# Nanobody variants against a SnoaL-like domain-containing protein

The target is a SnoaL-like domain-containing protein from Actinomycetes.

Target sequence: MTAQTRETVQAYHRARFDGDVTAAAAELAGTFTFRSPLIESADTRGHLDGLAAFVGIVTGVDLISELYGETEATLVYDVHTATPVGTQHTAEHFRLRDGKIEAITLIFDATRWHPLMAAVQR

Starting nanobody, numbered sequentially along the chain: EVQLVESGGGLVQPGRSLTLSCAASGFSVSDFLMGWYRQAPGKQRELVAAIYGDDIKYADSVKGRFTISRDNAKNSIYLQMNSLRPEDTALYYCAALSFSAWKRYWGQGTQVTVSS

Predicted starting complex, target first:
Amino acid sequence: MTAQTRETVQAYHRARFDGDVTAAAAELAGTFTFRSPLIESADTRGHLDGLAAFVGIVTGVDLISELYGETEATLVYDVHTATPVGTQHTAEHFRLRDGKIEAITLIFDATRWHPLMAAVQR
Amino acid sequence: EVQLVESGGGLVQPGRSLTLSCAASGFSVSDFLMGWYRQAPGKQRELVAAIYGDDIKYADSVKGRFTISRDNAKNSIYLQMNSLRPEDTALYYCAALSFSAWKRYWGQGTQVTVSS
Repeated sequence: MTAQTRETVQAYHRARFDGDVTAAAAELAGTFTFRSPLIESADTRGHLDGLAAFVGIVTGVDLISELYGETEATLVYDVHTATPVGTQHTAEHFRLRDGKIEAITLIFDATRWHPLMAAVQR
Repeated sequence: EVQLVESGGGLVQPGRSLTLSCAASGFSVSDFLMGWYRQAPGKQRELVAAIYGDDIKYADSVKGRFTISRDNAKNSIYLQMNSLRPEDTALYYCAALSFSAWKRYWGQGTQVTVSS
């Protein structure tokens, strides 16, 4: 496990949940991609816009596990939200290149999110 | 054309009450996640209370003292603030979240100052 991978991922995790999207963005590579059960993004701006909106409804985060490799990391955590979903149990995999995060994959159960996203505009 | 207009702020003494109102236009408050946020000087904006359908959430610091409510006929939400403390002094914002667009809309804010 390299100290650089841990430092980068920890900095990103802290900054985003502190609401400092600019500081979080500093840890992302120019080639950054994002995928989750709800969204795929091939660019940084799309991810940051969605992140900013999501962080605004977060009421707490409980980190459960963190594992670091040379060029990858996995965080497992619970995100508490001010929505009918409540708590999201999340695994997040990071791939790094040259000390920057180049890909994020979120893994969580999207079952309760789908009705909320479909119900807007009724 | 989405608009949120807060009102009801003011200067009050500790221990007193205020009711904030937020009138919405351009959408129905029943279709969005509605919330109250506040920002004290030198601090980040924080969630105070949120309502969506029958689901209501509060920040721990206001639980038991503040109550959020919704009036669909007036297309408005309210924040009843009881037992006010100097620490509740802040600019209070109404917000609406569209889940489909993941976009938040903000009002201009109403100031609440709790001081003797």

Every structure and outcome described here comes from computational prediction, not from measurement.

## 1. p.Trp102Gln

In the starting design, which serves as the first reference, Trp102 of the binder's CDR3 lies against target Ala53, Phe54, Ile57 and Trp113. The calculation disfavors glutamine here. The variant cannot be placed reliably on the target, so its contacts are unknown, but a smaller, polar side chain probably suits this hydrophobic patch poorly.

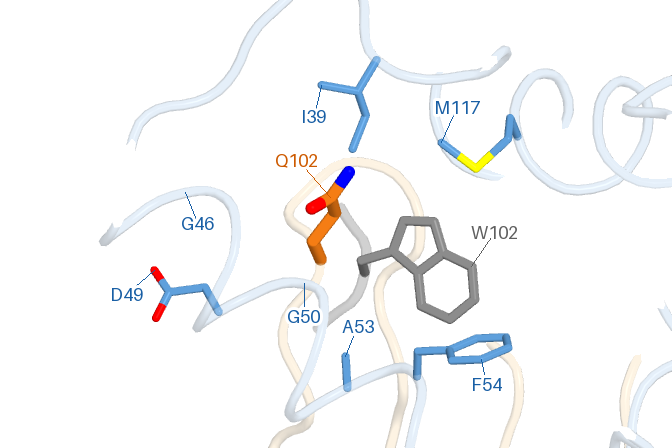
p.Trp102Gln, with the old side chain gray, the new one orange, and target Ile39, Gly46, Asp49, Gly50, Ala53, Phe54 and Met117 blue. Dashes in these pictures mark polar contacts in a single prediction; the discussion ignores those that don't recur across predictions.

## 2. p.Lys57Ser

Serine replaces CDR2 Lys57, which touches target Ala82. This variant is favored and becomes the reference. Ser57 still meets Ala82, so the contacts leave the gain unexplained; removing a flexible, charged side chain from beside a nonpolar residue may help.

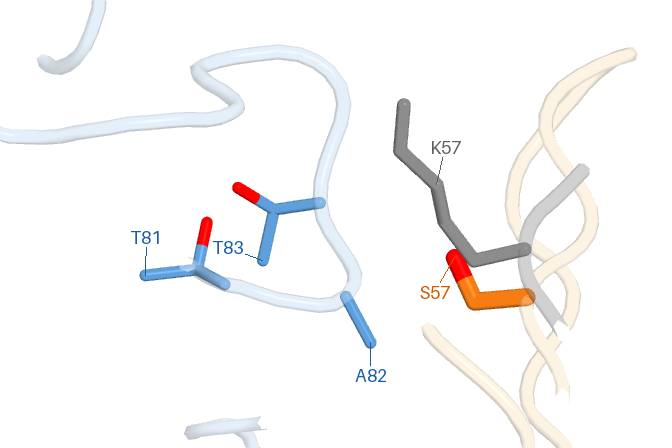
p.Lys57Ser beside target Thr81, Ala82 and Thr83.

## 3. p.Arg104Ala

Arg104 in CDR3 hydrogen-bonds to the backbone of target Ala53 and rests on Gly56. Trimming it to alanine is strongly disfavored by the calculation. No dependable binding arrangement emerges, which suggests that this position needs a side chain large enough to reach the target helix.

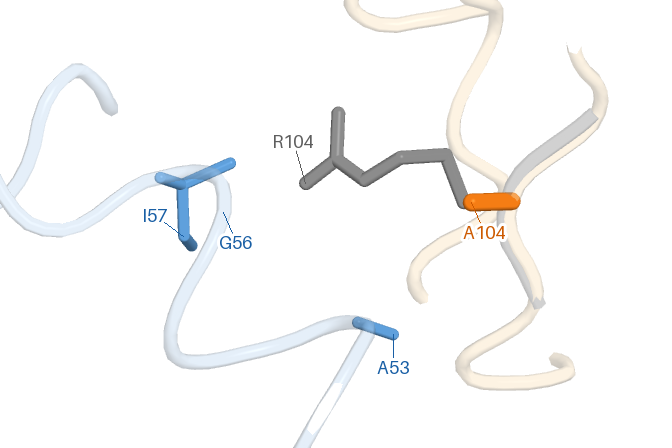
p.Arg104Ala, superimposed on the reference pose, with target Ala53, Gly56 and Ile57.

## 4. p.Asp55Phe

CDR2 Asp55, in contact with target Pro84, is changed to phenylalanine. The calculation strongly favors the substitution, and it is carried forward. Phe55 spreads across target Ala82, Thr83 and Pro84, although binder Leu33 loses contact with target Ile57. The ring probably covers this uncharged loop better, without the cost of stripping water from a carboxylate.

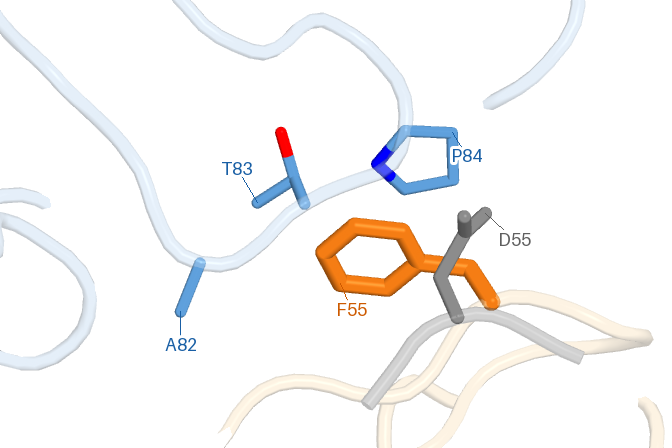
p.Asp55Phe with target Ala82, Thr83 and Pro84.

## 5. p.Ala50Phe

Ala50 of CDR2 only grazes target Ala82. Phenylalanine in its place is heavily disfavored, and the binder's placement becomes uncertain. There may be too little room for a ring here, though no reliable structure confirms a clash.

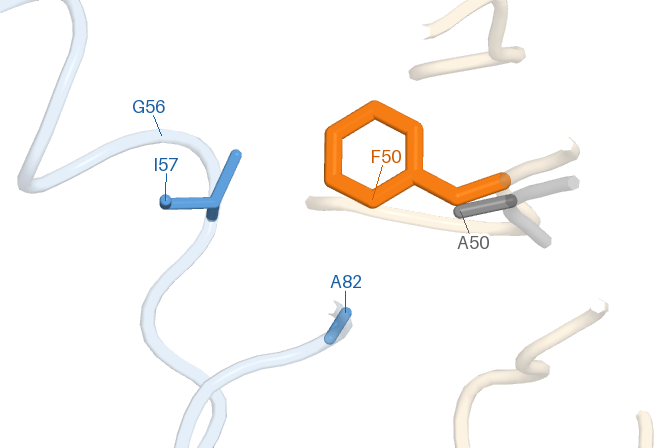
p.Ala50Phe near target Gly56, Ile57 and Ala82.

## 6. p.Tyr52Gln

Glutamine replaces CDR2 Tyr52, which spans target Pro84 and Leu116. The variant is disfavored by the calculation. Gln52 hardly reaches either residue; binder Leu33 also leaves target Thr83, and binder Trp102 trades target Ala53 for Ile57. Tyrosine's broad ring likely bridges the two nonpolar side chains better than a flexible amide.

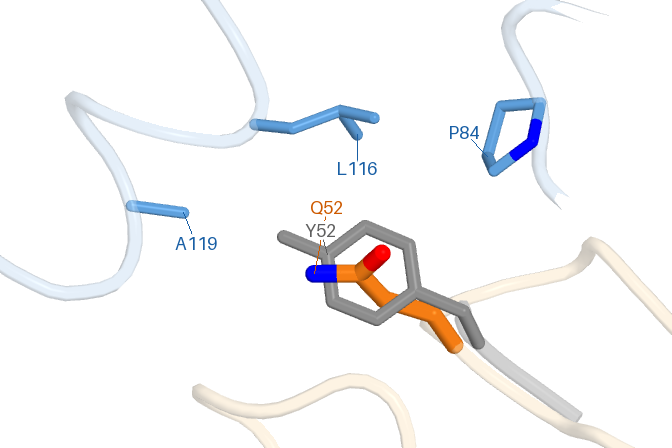
p.Tyr52Gln with target Pro84, Leu116 and Ala119.

## 7. p.Ser57Tyr

Binder Ser57, which sits against target Ala82, becomes tyrosine. The calculation favors this variant, making it the new reference. Tyr57 keeps Ala82 and also reaches Thr59 on a target strand. That added reach, from an uncharged side chain, plausibly accounts for the gain.

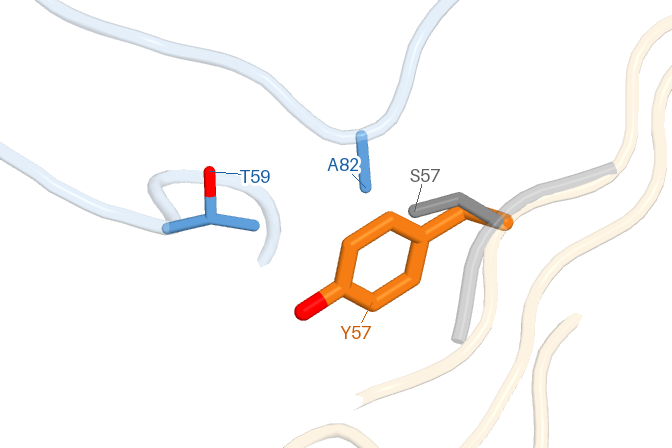
p.Ser57Tyr beside target Thr59 and Ala82.

## 8. p.Arg104Trp

Binder Arg104 now lies on target Ala53 and Gly56, with a hydrogen bond to the Ala53 backbone. Tryptophan is neither favored nor disfavored, so arginine stays. Trp104 preserves these interactions and adds target Ile57, while binder Tyr37 loses its packing against target Gly56, and binder Leu97 against Ile57. Reach and hydrogen bonding seem to matter more here than charge.

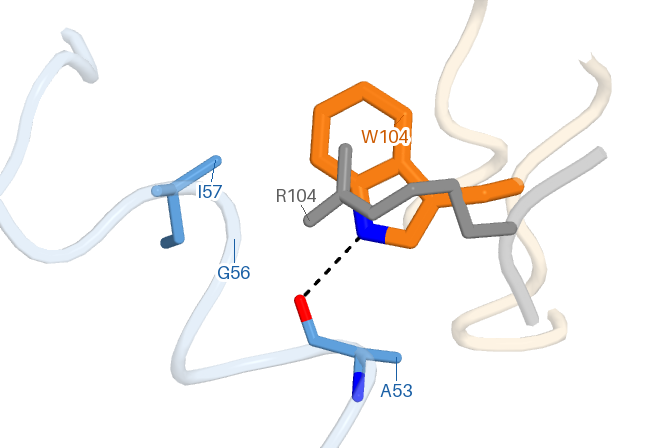
p.Arg104Trp with target Ala53, Gly56 and Ile57.

## 9. p.Phe55Val

Valine replaces binder Phe55, which covers target Ala82, Thr83 and Pro84. The calculation disfavors this by a wide margin. Val55 retains only Pro84, and a renewed contact between binder Leu33 and target Ile57 does not compensate. Hydrophobicity alone appears insufficient, since a short, branched side chain cannot span the loop.

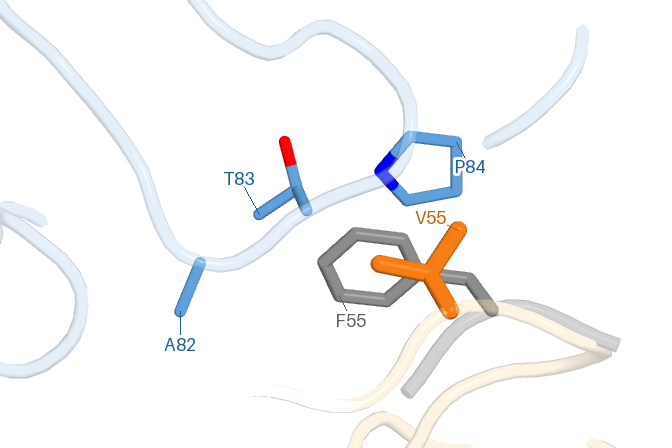
p.Phe55Val beside target Ala82, Thr83 and Pro84.

## 10. p.Trp102Asn

In the reference, binder Trp102 contacts target Ala53, Phe54 and Trp113. Its replacement by asparagine is disfavored. Asn102 merely brushes target Asp49, Gly50 and Ala53, so lost aromatic packing is the likely cause. Elsewhere, binder Arg104 gains a hydrogen bond to the target backbone at Ala52, binder Gln44 loses one at Asp18, and binder Ser100 parts from target Val120.

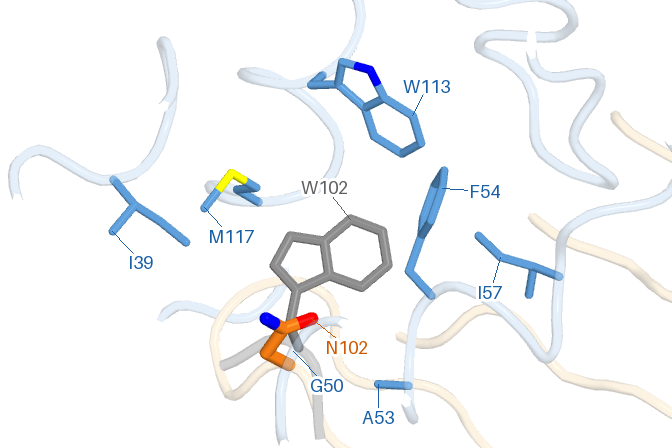
p.Trp102Asn among target Gly50, Ala53, Phe54, Ile57 and Trp113.

## 11. p.Ser100Tyr

CDR3 Ser100, which touches target Val120, is changed to tyrosine. The calculation shows no clear preference, and serine is retained. Tyr100 leans on target Gln121 instead, apparently exchanging one peripheral contact for another of similar value.

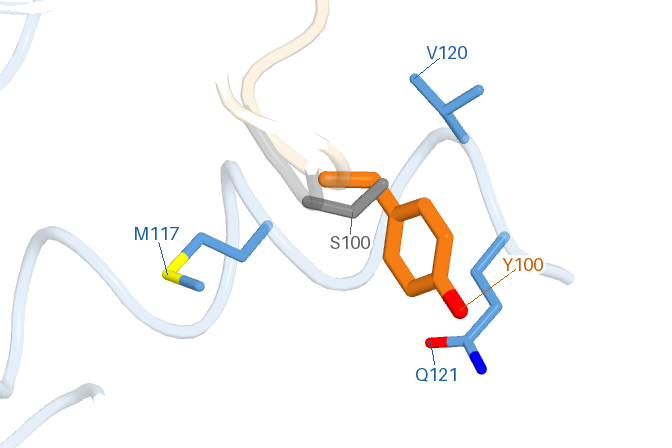
p.Ser100Tyr near target Met117, Val120 and Gln121.

## 12. p.Phe99Trp

Phe99 of CDR3 nestles among target Thr83, Trp113, Leu116 and Met117. With tryptophan the variant comes out about level, leaving the reference unchanged. Trp99 keeps those partners and adds target Pro84 and Val120, but binder Leu97 loses target Ile57. The larger ring fits, and its gains may be offset by that loss.

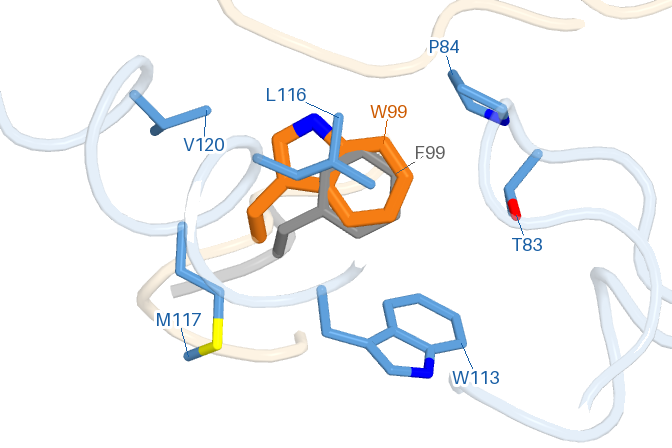
p.Phe99Trp among target Thr83, Pro84, Trp113, Leu116, Met117 and Val120.

## 13. p.Trp102Glu

Glutamate takes the place of binder Trp102, whose partners are target Ala53, Phe54 and Trp113. The calculation disfavors the substitution. Glu102 contacts only target Gly50. Because the neutral amides also fare worse than tryptophan, the missing ring is a likelier explanation than negative charge alone.

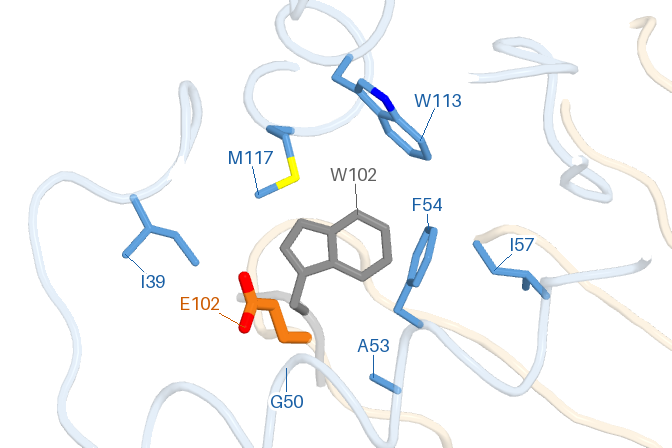
p.Trp102Glu with target Gly50, Ala53, Phe54, Ile57 and Trp113.

## 14. p.Phe55Tyr

This substitution adds a hydroxyl to binder Phe55, the ring over target Ala82, Thr83 and Pro84. The calculation is essentially indifferent, and phenylalanine remains. Tyr55 covers the same residues and hydrogen-bonds to the Thr83 backbone. The ring probably supplies most of the benefit, with the new bond only repaying the hydroxyl's lost interactions with water.

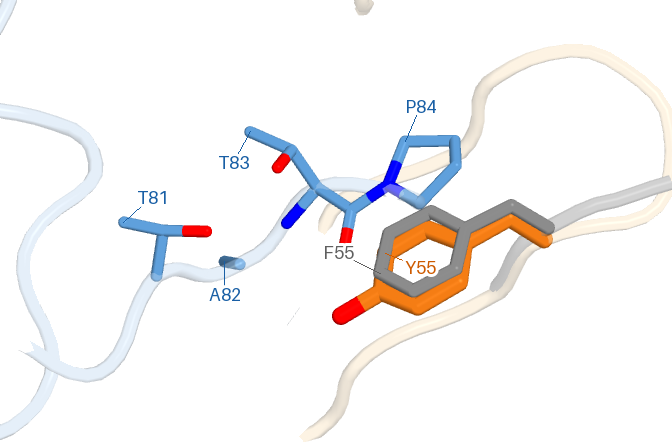
p.Phe55Tyr beside target Thr81, Ala82, Thr83 and Pro84.

## 15. p.Leu97Phe

CDR3 Leu97 rests against target Ile57. Phenylalanine is favored by the calculation and joins the reference. Phe97 contacts target Ala53 instead, while binder Arg104 gives up its packing there but keeps its hydrogen bond. Binder Trp102 now touches target Gly50 and hydrogen-bonds to its backbone, so the benefit may partly come from a better-seated CDR3.

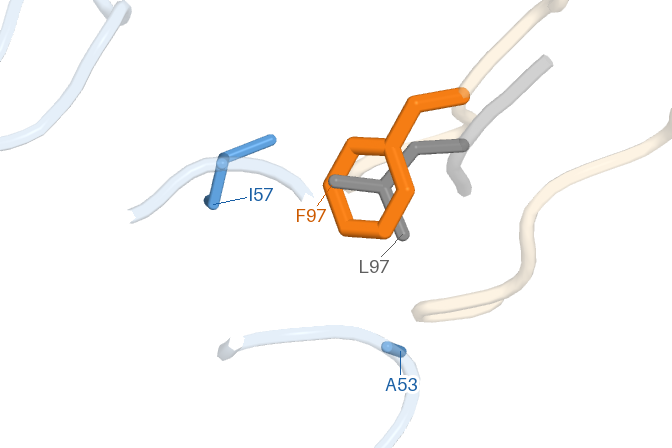
p.Leu97Phe with target Ala53 and Ile57.

## 16. p.Tyr57Ile

Isoleucine replaces binder Tyr57, which reaches target Thr59 and Ala82. This variant is disfavored. The new side chain holds Ala82 but misses Thr59, supporting the idea that tyrosine's reach matters. Binder Phe97 also picks up target Ile57, and the hydrogen bond from binder Arg104 moves along the target backbone from Ala53 to Gly56.

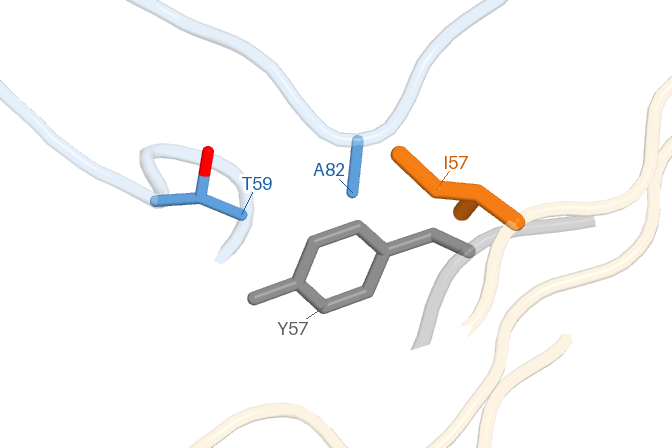
p.Tyr57Ile beside target Thr59 and Ala82.

## 17. p.Ser100Lys

Binder Ser100 hydrogen-bonds to target Gln121 in the current reference. Lysine makes little difference to the calculation and is not adopted. Lys100 lies against target Val120 in place of that bond, suggesting that the bond is replaceable.

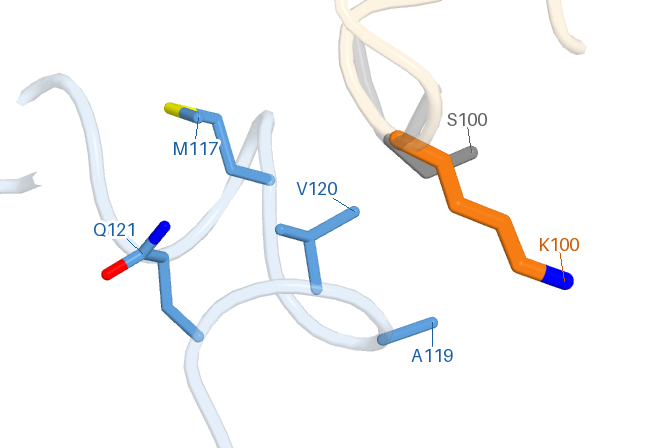
p.Ser100Lys near target Met117, Ala119, Val120 and Gln121.

## 18. p.Phe32Leu

Phe32 in CDR1, which contacts target Gln121, becomes leucine. Neither version is clearly favored, so the reference stands. Leu32 has no persistent partner on the target, implying that the contact near the target's C terminus contributes little.

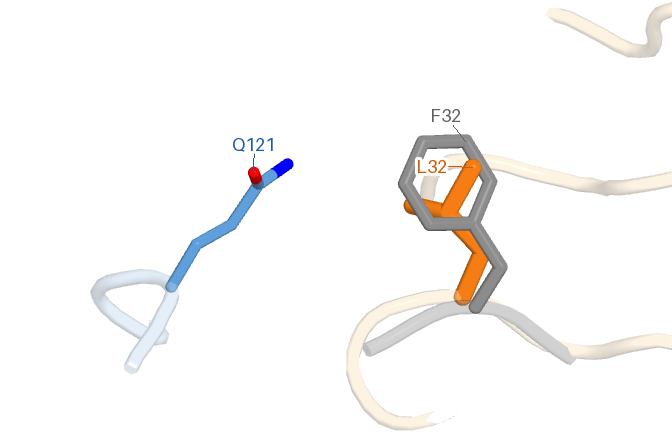
p.Phe32Leu with target Gln121.

## The resulting design

The best design overall carries p.Asp55Phe, p.Lys57Tyr (by way of serine) and p.Leu97Phe. The calculation strongly favors it over the start and predicts its interface with confidence.

Final sequence: EVQLVESGGGLVQPGRSLTLSCAASGFSVSDFLMGWYRQAPGKQRELVAAIYGDFIYYADSVKGRFTISRDNAKNSIYLQMNSLRPEDTALYYCAAFSFSAWKRYWGQGTQVTVSS

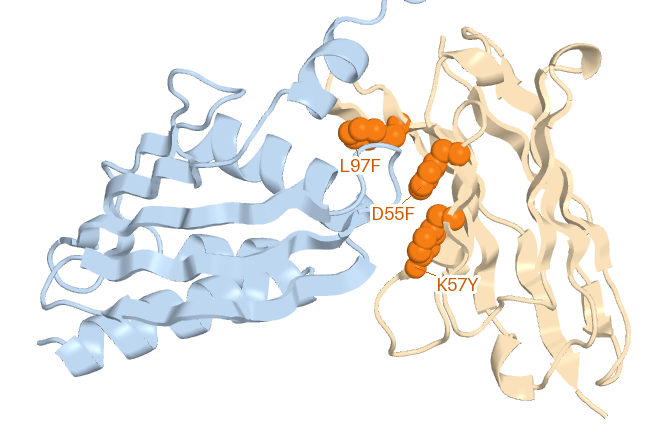
The whole final complex, with the target pale blue, the binder pale orange, and side chains that differ from the start as orange spheres.

## What the predictions favor against this target

The predictions favor aromatic side chains over a largely nonpolar site. In CDR2, position 55 needs a ring, phenylalanine or tyrosine, across the target loop from Ala82 to Pro84. Binder Tyr52 bridges target Pro84 and Leu116, while binder Tyr57 extends the coverage to target Thr59.

In CDR3, tryptophan is preferred at 102, against target Gly50, Ala53, Phe54 and Trp113, and phenylalanine at 97, against Ala53. Binder position 99 accepts phenylalanine or tryptophan beside target Trp113, Leu116 and Met117. Position 104 suits a large hydrogen-bond donor, arginine or tryptophan, that reaches the target's Ala53 backbone. Framework Tyr37 bonds to the target's Gly56 backbone, though no variant tests its importance.

The predictions argue against glutamine, asparagine or glutamate at binder position 102, alanine at 104, aspartate or valine at 55, glutamine at 52, lysine or isoleucine at 57, and phenylalanine at 50. Binder positions 32 and 100 tolerate the substitutions tried, so they look like the freest to vary while the aromatic contacts stay in place.